Substitutions in a nanobody directed at an excisionase-family protein

The target was an excisionase-family DNA binding domain-containing protein from Acidaminococcaceae, or possibly one domain of it.

Target sequence: MNEEKNTKDSTINSEDLIYVEDVIKMFGGKITKNIIYAWIREKKLPAMKVGRRFVFSRKRVQAFMAKRLGLAS

Starting nanobody, numbered sequentially rather than by an antibody scheme: QVQLQESGGGLVQAGGSLRLSCAASGNTSNIVAMGWYRQAPGKERELVASILLNRYIKYADSVKGRFTISRDNAKNTVYLQMNSLKPEDTAVYYCAALAWTGNAGEFHDESNMNYWGQGTQVTVSS

Modelled complex:
């Protein structure tokens, strides 16, 4: 009996935190780290720093990809 | 528009404990980090603890081992358990939240926070 489920997985946080290597993989390996870093500098791809590394939201990268492919605007 | 509501502050004797809560309401879907900052009279506001989702935590050195931050993402609420309180912990404690809508630096950097609570006073008497 554990209905006070604060541990209930109803967490709305569906964001997977991923790294630059994962972003490259999402683009099918067709882009480089330098391109991703340029997108960060140009404020086109949201990123956050944890220590020395950038982290990204998988969901937000997916949206970014859709926008670049002309599927959203 | 996000509103942050702190609760749990008060007066406590040295060595005692308090638990602060901060609930976020409004358009919270972009909130990814929440944290606590404090400002004592005549001092600059400083980080106490910050948590990115439920995965990365940063504590100020002065509170490590005594304070614990946690977050209930389903409730968009962050908690700060403060144990072994000392008079130097006396301050106004502010809740802050980071929305991930653009390029951001460190998740615990005060300058990146988008929303702030009104603060709750914590007073630790000796």
């Amino acid at each position: 009996m554990n209905e006070e489920k604060n541990t209930k997985d109803s967490t709305i946080n569906s964001e997977d935190l991923i790294y630059v290597e994962d972003v490259i993989k999402m683009f099918g390996g067709k882009i480089t780290k330098n391109i991703i870093y340029a997108w960060i500098r140009e404020k086109k791809l949201p990123a956050m720093k944890v220590g020395r590394r950038f982290v990204f939201s998988r969901k937000r990268v997916q949206a970014f990809m859709a926008k670049r492919l002309g599927l959203a605007s | 528009q996000v509103q942050l509501q702190e609760s749990g502050g008060g007066l406590v004797q040295a060595g005692g404990s308090l638990r602060l809560s901060c609930a976020a309401s409004g358009n919270t879907s972009n909130i990814v980090a929440m944290g606590w900052y404090r400002q004592a009279p005549g001092k600059e506001r400083e980080l106490v603890a910050s948590i990115l989702l439920n995965r990365y935590i940063k504590y100020a050195d002065s509170v490590k081992g005594r304070f614990t931050i946690s977050r209930d993402n389903a409730k968009n609420t962050v908690y700060l358990q403060m144990n072994s309180l000392k008079p130097e912990d006396t301050a106004v404690y502010y809740c802050a939240a980071l929305a991930w809508t653009g390029n951001a630096g460190e998740f615990h950097d005060e300058s990146n926070m988008n929303y702030w609570g009104q603060g709750t006073q914590v007073t630790v008497s000796s």

Nothing was measured experimentally; all structures and binding effects were computational predictions.

Round 1 examined Leu53Ala in the binder's CDR2, where the leucine lay against target Asn13 and Leu17. Predicted binding was essentially unaffected, and the starting sequence remained the working design. Alanine still packed against Leu17 but not Asn13, and binder Arg55 lost its packing on Leu17. The longer side chain appeared dispensable.

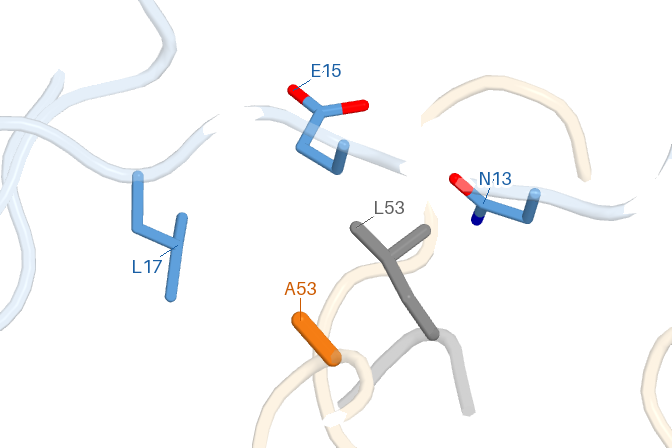
Leu53Ala is shown with the old side chain in gray, the new one in orange, and target Asn13, Glu15 and Leu17 in blue. Only one of the repeated predictions is pictured each time, with dashes for its possible hydrogen bonds; only those that persist from model to model count as bonds in the text.

Round 2 made Ala104Ser/Phe107Tyr in CDR3. Ala104 had grazed target Ala47 and Lys49, and Phe107 had rested on the strand residues Met48 and Val50. Were the pair adopted, the target was predicted to be held more weakly, so it was dropped. No reliable pose emerged. A hydroxyl may have been costly to bury against this largely nonpolar surface, but neither substitution was tested alone.

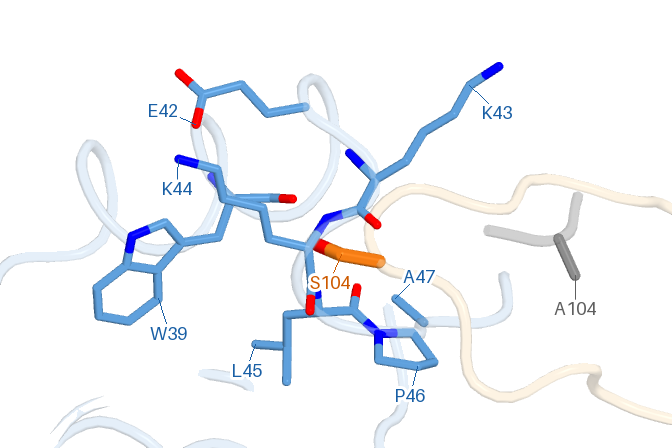
Ala104Ser is overlaid on the earlier pose, near target Trp39 and Glu42 through Ala47.

Round 3 combined Leu52Asp/Asn103Leu. Leu52 in CDR2 had packed against target Leu17 and Met48, whereas Asn103 in CDR3 only brushed Lys43 and Ala47. With these substitutions, predicted affinity fell, and neither was kept. The binder could not be placed with confidence. A likely cause was the carboxylate at position 52, which would have had to shed water beside hydrophobic side chains, although Asn103Leu may have contributed.

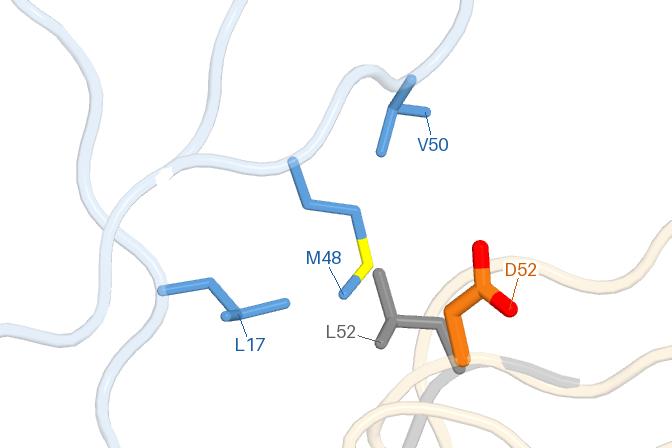
Leu52Asp is overlaid on the earlier pose, with target Leu17, Met48 and Val50.

Round 4 examined Gly102Tyr/Ala104Val in CDR3. Gly102 had lightly touched target Pro46 and Ala47, and Ala104 had done the same with Ala47 and Lys49. Modelled binding was about the same, and the working design stood. The tyrosine lay along target Lys43, Lys44, Leu45 and Pro46, and the valine met Ile40 and Ala47. The contacts did not explain why this added packing brought no gain.

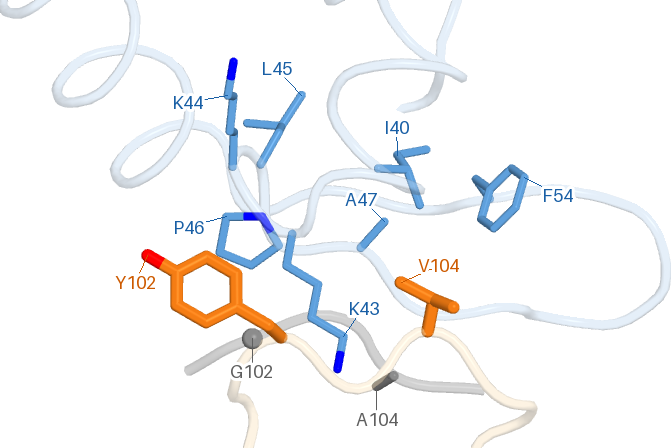
Gly102Tyr/Ala104Val is shown with target Ile40, Lys43 through Ala47, and Phe54.

Round 5 made Gly102Tyr alone, again replacing the glycine beside target Pro46 and Ala47. If it were adopted, the target was expected to be held about equally tightly, and it was not retained. The ring covered the same stretch from Lys43 to Pro46, while binder Arg55 lost its packing on target Leu17. This site seemed to accommodate bulk without rewarding it.

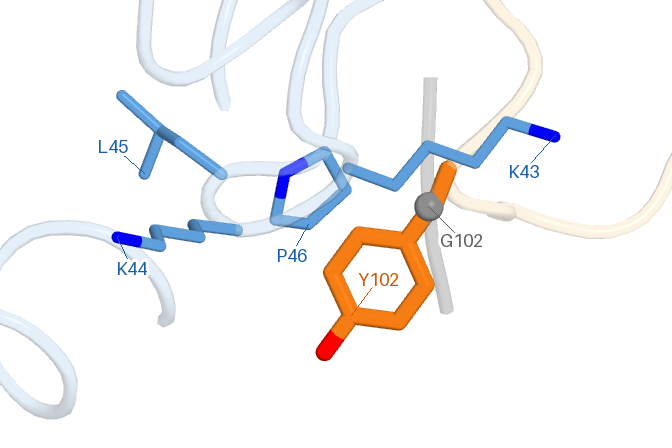
Gly102Tyr is shown with target Lys43, Lys44, Leu45 and Pro46.

Round 6 introduced Leu52Gln/Tyr56Ser in CDR2. Leu52 had contacted target Leu17 and Met48, and Tyr56 had packed against Leu17 and Val50 while hydrogen bonding to Tyr19. With the pair, computed affinity fell, and it was discarded. The pose was uncertain, but both substitutions would have removed nonpolar surface from around Leu17, a plausible reason for the loss.

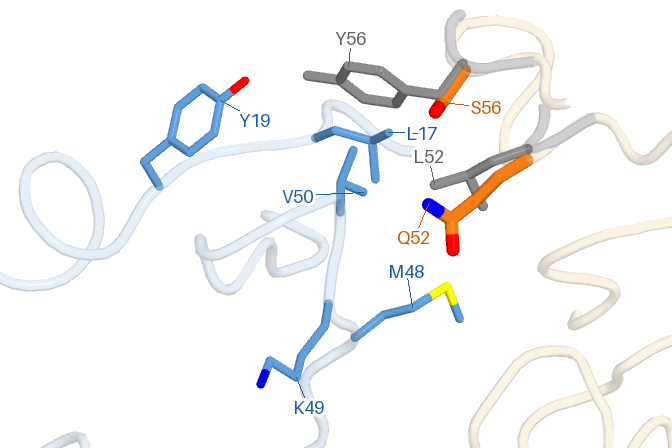
Leu52Gln/Tyr56Ser is overlaid on the earlier pose, with target Leu17, Tyr19 and Met48 through Val50.

Round 7 examined Tyr56Ser by itself, removing the ring that engaged target Leu17, Val50 and Tyr19. Predicted binding was diminished, so tyrosine stayed. No dependable pose was obtained. Serine retained a hydroxyl but was probably too short to reach Tyr19 or to cover the two hydrophobic residues.

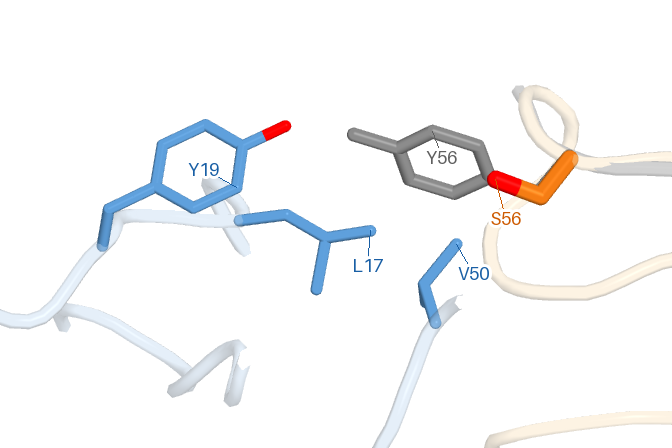
Tyr56Ser is overlaid on the earlier pose, with target Leu17, Tyr19 and Val50.

Round 8 made Gly102Ala/Gly105Leu in CDR3. Gly102 had skimmed target Pro46 and Ala47, and Gly105 shared a backbone-to-backbone hydrogen bond with Lys49. Were both adopted, the predicted hold on the target would be much the same, and the glycines were kept. Ala102 made only marginal contact with target Lys43, Leu45 and Pro46. Leu105 preserved the backbone bond, which presumably did not depend on the side chain. Binder Arg55 and Glu106 lost their hydrogen bonds to the backbones of target Leu17 and Gly51, at no evident net cost.

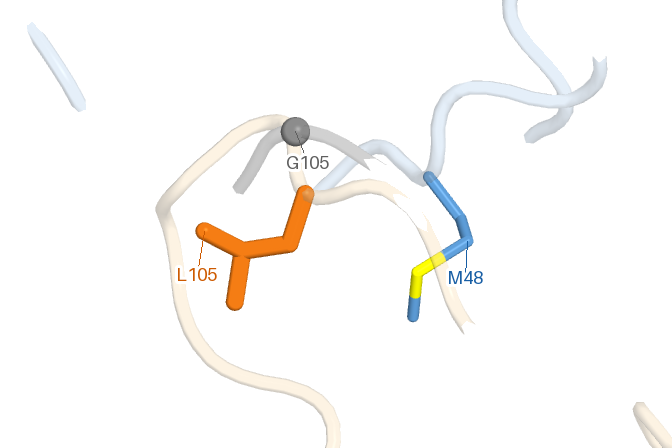
Gly105Leu is shown with target Met48.

Round 9 combined Val32Ala/Leu52Phe. Val32 in CDR1 had just reached target Met48 and Arg60, and Leu52 had sat against Leu17 and Met48. With these substitutions, predicted affinity rose, and the variant became the working design. The pose shifted, and Phe52 packed against target Val50 and Val55 as well as Leu17 and Met48. Ala32 grazed only Met48, and binder Arg55 lost its hydrogen bond to Leu17. The larger ring probably filled the hydrophobic patch more completely, although its effect was not separated from that of Val32Ala.

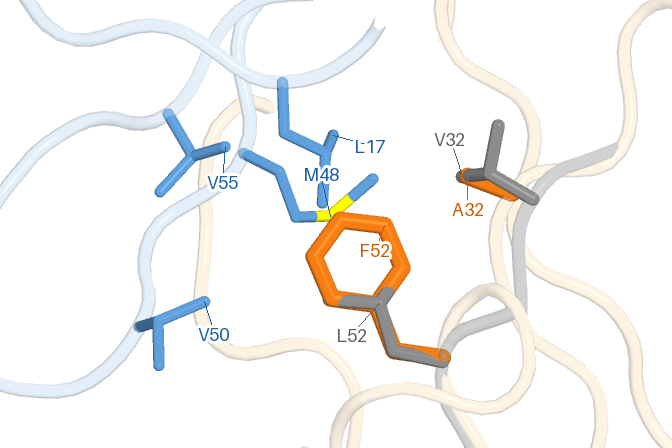
Val32Ala/Leu52Phe is shown with target Leu17, Met48, Val50 and Val55, the old binder overlaid on the new pose.

Round 10 examined Trp100Phe in CDR3. The tryptophan had packed against target Leu17, Pro46, Ala47, Met48, Phe56, Ser57 and Arg60. Modelled binding was weakened, and tryptophan was retained. The variant had no trustworthy pose. Aromatic character alone seemed insufficient, perhaps because only the broader indole could span these separate segments of the target.

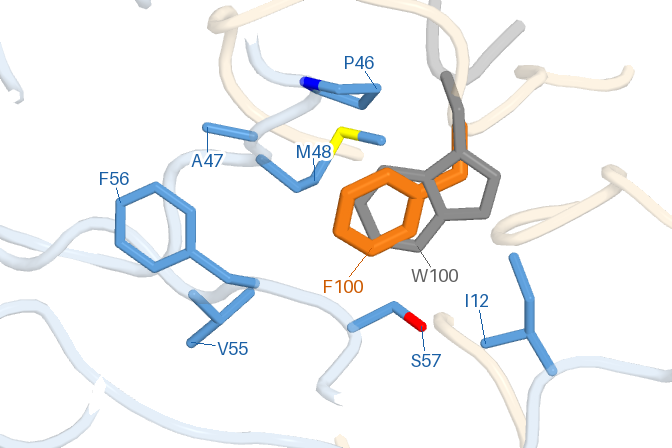
Trp100Phe is shown with target Ile12, Pro46 through Met48, and Val55 through Ser57.

Round 11 introduced Leu53Gly/Tyr59Phe in CDR2. Leu53 had rested on target Leu17, and Tyr59 had made faint contact with Met1. On adoption of the pair, the target was predicted to be held more tightly, and both were carried forward. Gly53 scarcely reached Leu17, and Phe59 had no consistent partner. Binder Arg55 stopped packing on Leu17, and binder Phe107 exchanged target Met48 for Val50. Glycine may have let the loop settle more favorably, but the contacts gave no clear explanation, and neither substitution was isolated.

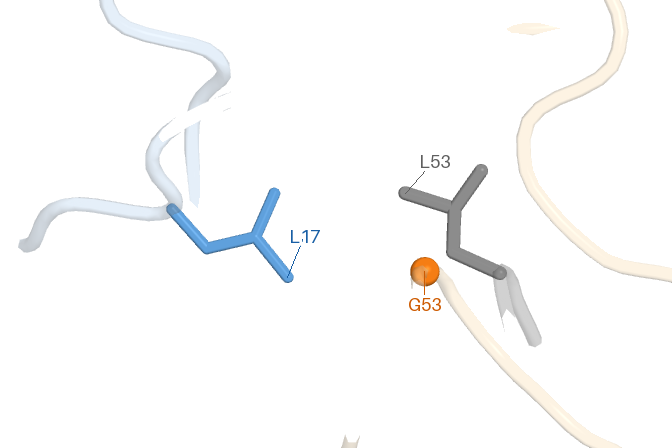
Leu53Gly is shown with target Leu17.

Round 12 made Ala99Met at a CDR3 position that only brushed target Met48. With methionine, computed affinity rose, and the substitution joined the working design. The new residue touched Met48 just as lightly, so the contacts did not account for the gain.

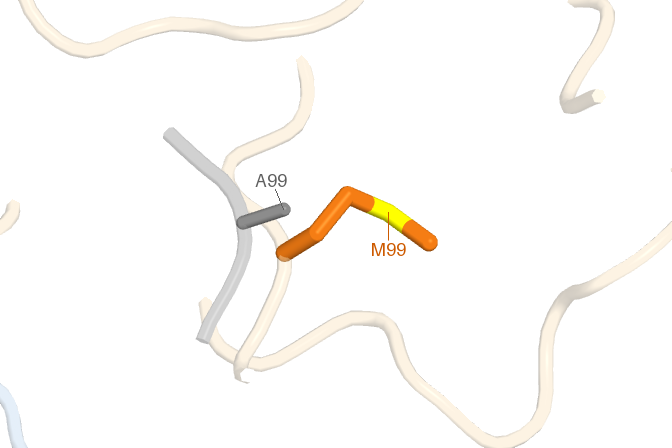
Ala99Met is shown, with no target residue near enough to be drawn.

Round 13 examined Leu98Ala in CDR3, shortening a side chain that packed against target Met48. Predicted binding was enhanced, and the alanine was kept. It had little contact with Met48, while binder Glu106 moved its packing from target Lys49 to Val50. Less bulk here may have allowed CDR3 to lie more comfortably along the target strand.

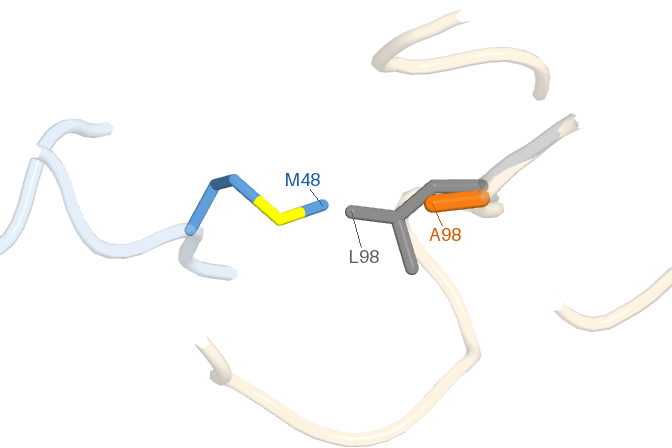
Leu98Ala is shown with target Met48, the old binder overlaid on the new pose.

Round 14 made Ser29Thr in CDR1, where the serine's backbone hydrogen bonded to Arg60 on a target helix. Were threonine adopted, the target was expected to be held about as tightly as before, and serine remained. The bond persisted, as suited a main-chain interaction with little apparent dependence on an extra methyl group.

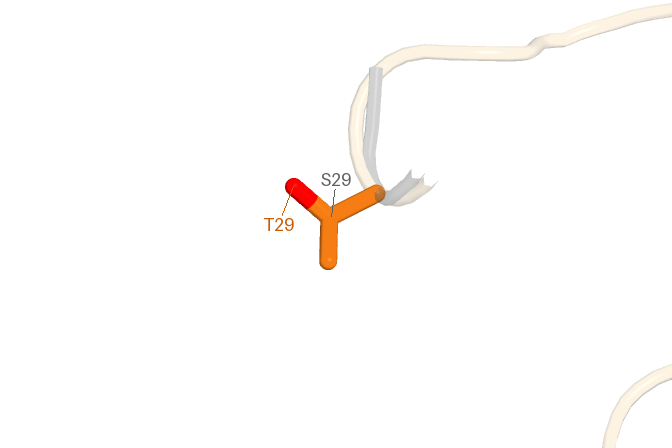
Ser29Thr is shown with the old binder overlaid on the new pose and no target residue close enough to draw.

Round 15 combined Phe52Lys/Gly53Ala. Phe52 had covered target Leu17, Met48, Val50 and Val55, and Gly53 had grazed Asn13 and Leu17. With the pair, predicted affinity fell sharply, and the working design was left unchanged. The complex could not be modelled reliably. A charge on the hydrophobic patch was the likelier cause, since alanine at position 53 had been tolerated in round 1, albeit in a different background.

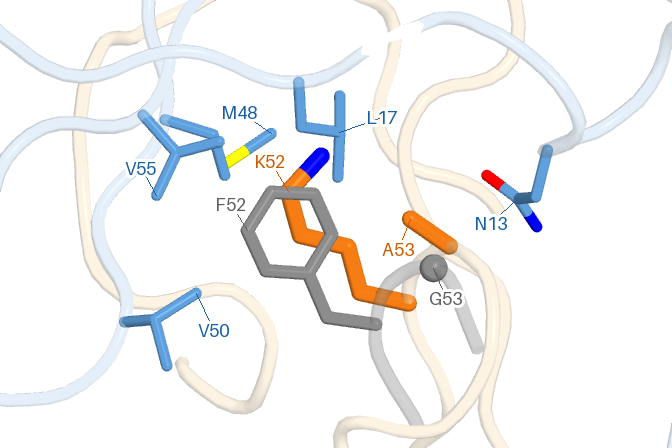
Phe52Lys/Gly53Ala is shown with target Asn13, Leu17, Met48, Val50 and Val55.

Round 16 examined Ala104Trp/Glu106Tyr in CDR3. Ala104 by then packed against target Ala47 and Phe54, and Glu106 lay on Val50 and hydrogen bonded to the Gly51 backbone. Computed binding was diminished, and the pair was rejected. Trp104 spread over target Ile40, Lys43, Leu45, Pro46 and Ala47, while Tyr106 packed only against Lys49. The Gly51 bond disappeared, as did one between binder Asn103 and target Lys43. The large rings may have disturbed the loop's fit more than their new packing repaid.

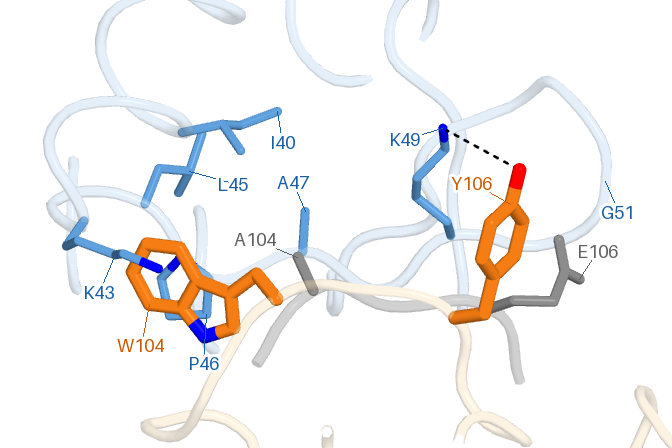
Ala104Trp/Glu106Tyr is shown with target Ile40, Lys43, Leu45 through Ala47, Lys49 and Gly51.

The best design was that of round 13, carrying Val32Ala/Leu52Phe/Leu53Gly/Tyr59Phe/Leu98Ala/Ala99Met. It was predicted to bind far better than the starting nanobody, and its interface was modelled with confidence.

Final sequence: QVQLQESGGGLVQAGGSLRLSCAASGNTSNIAAMGWYRQAPGKERELVASIFGNRYIKFADSVKGRFTISRDNAKNTVYLQMNSLKPEDTAVYYCAAAMWTGNAGEFHDESNMNYWGQGTQVTVSS

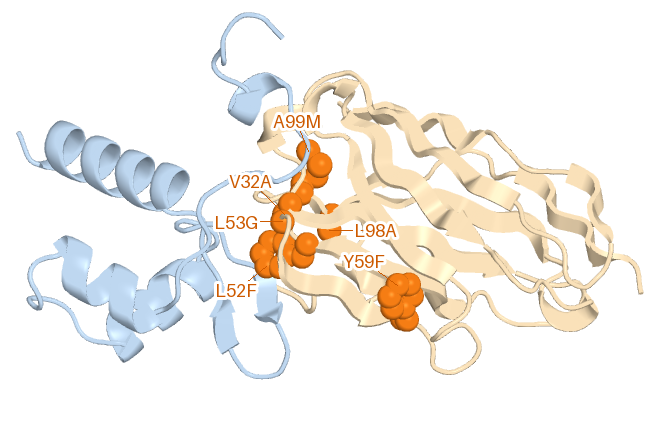
The final complex is shown with the target in pale blue, the binder in pale orange and the side chains that differ from the start as orange spheres.

Overall, the predictions favored aromatic side chains on the target's hydrophobic surface around Leu17, Met48 and Val50. Binder Phe52, Tyr56, Trp100 and Phe107 carried this interface, with Tyr56 also hydrogen bonding to target Tyr19. Around them, hydrogen bonds joined binder Ser29 and Asn30 to target Arg60, Asn103 to target Lys43, Glu106 to target Gly51, and the backbones of Gly105 and Phe107 to target Lys49. Alanine at binder position 98 and methionine at 99 were each favored, whereas small residues at 32 and 53 and phenylalanine at 52 and 59 were favored as members of pairs. The predictions argued against shrinking Tyr56 or Trp100 and, on paired evidence only, against polar or charged residues at 52, added hydroxyls at 104 and 107, and large rings at 104 and 106. Extra bulk at 102 or 105 offered no predicted advantage.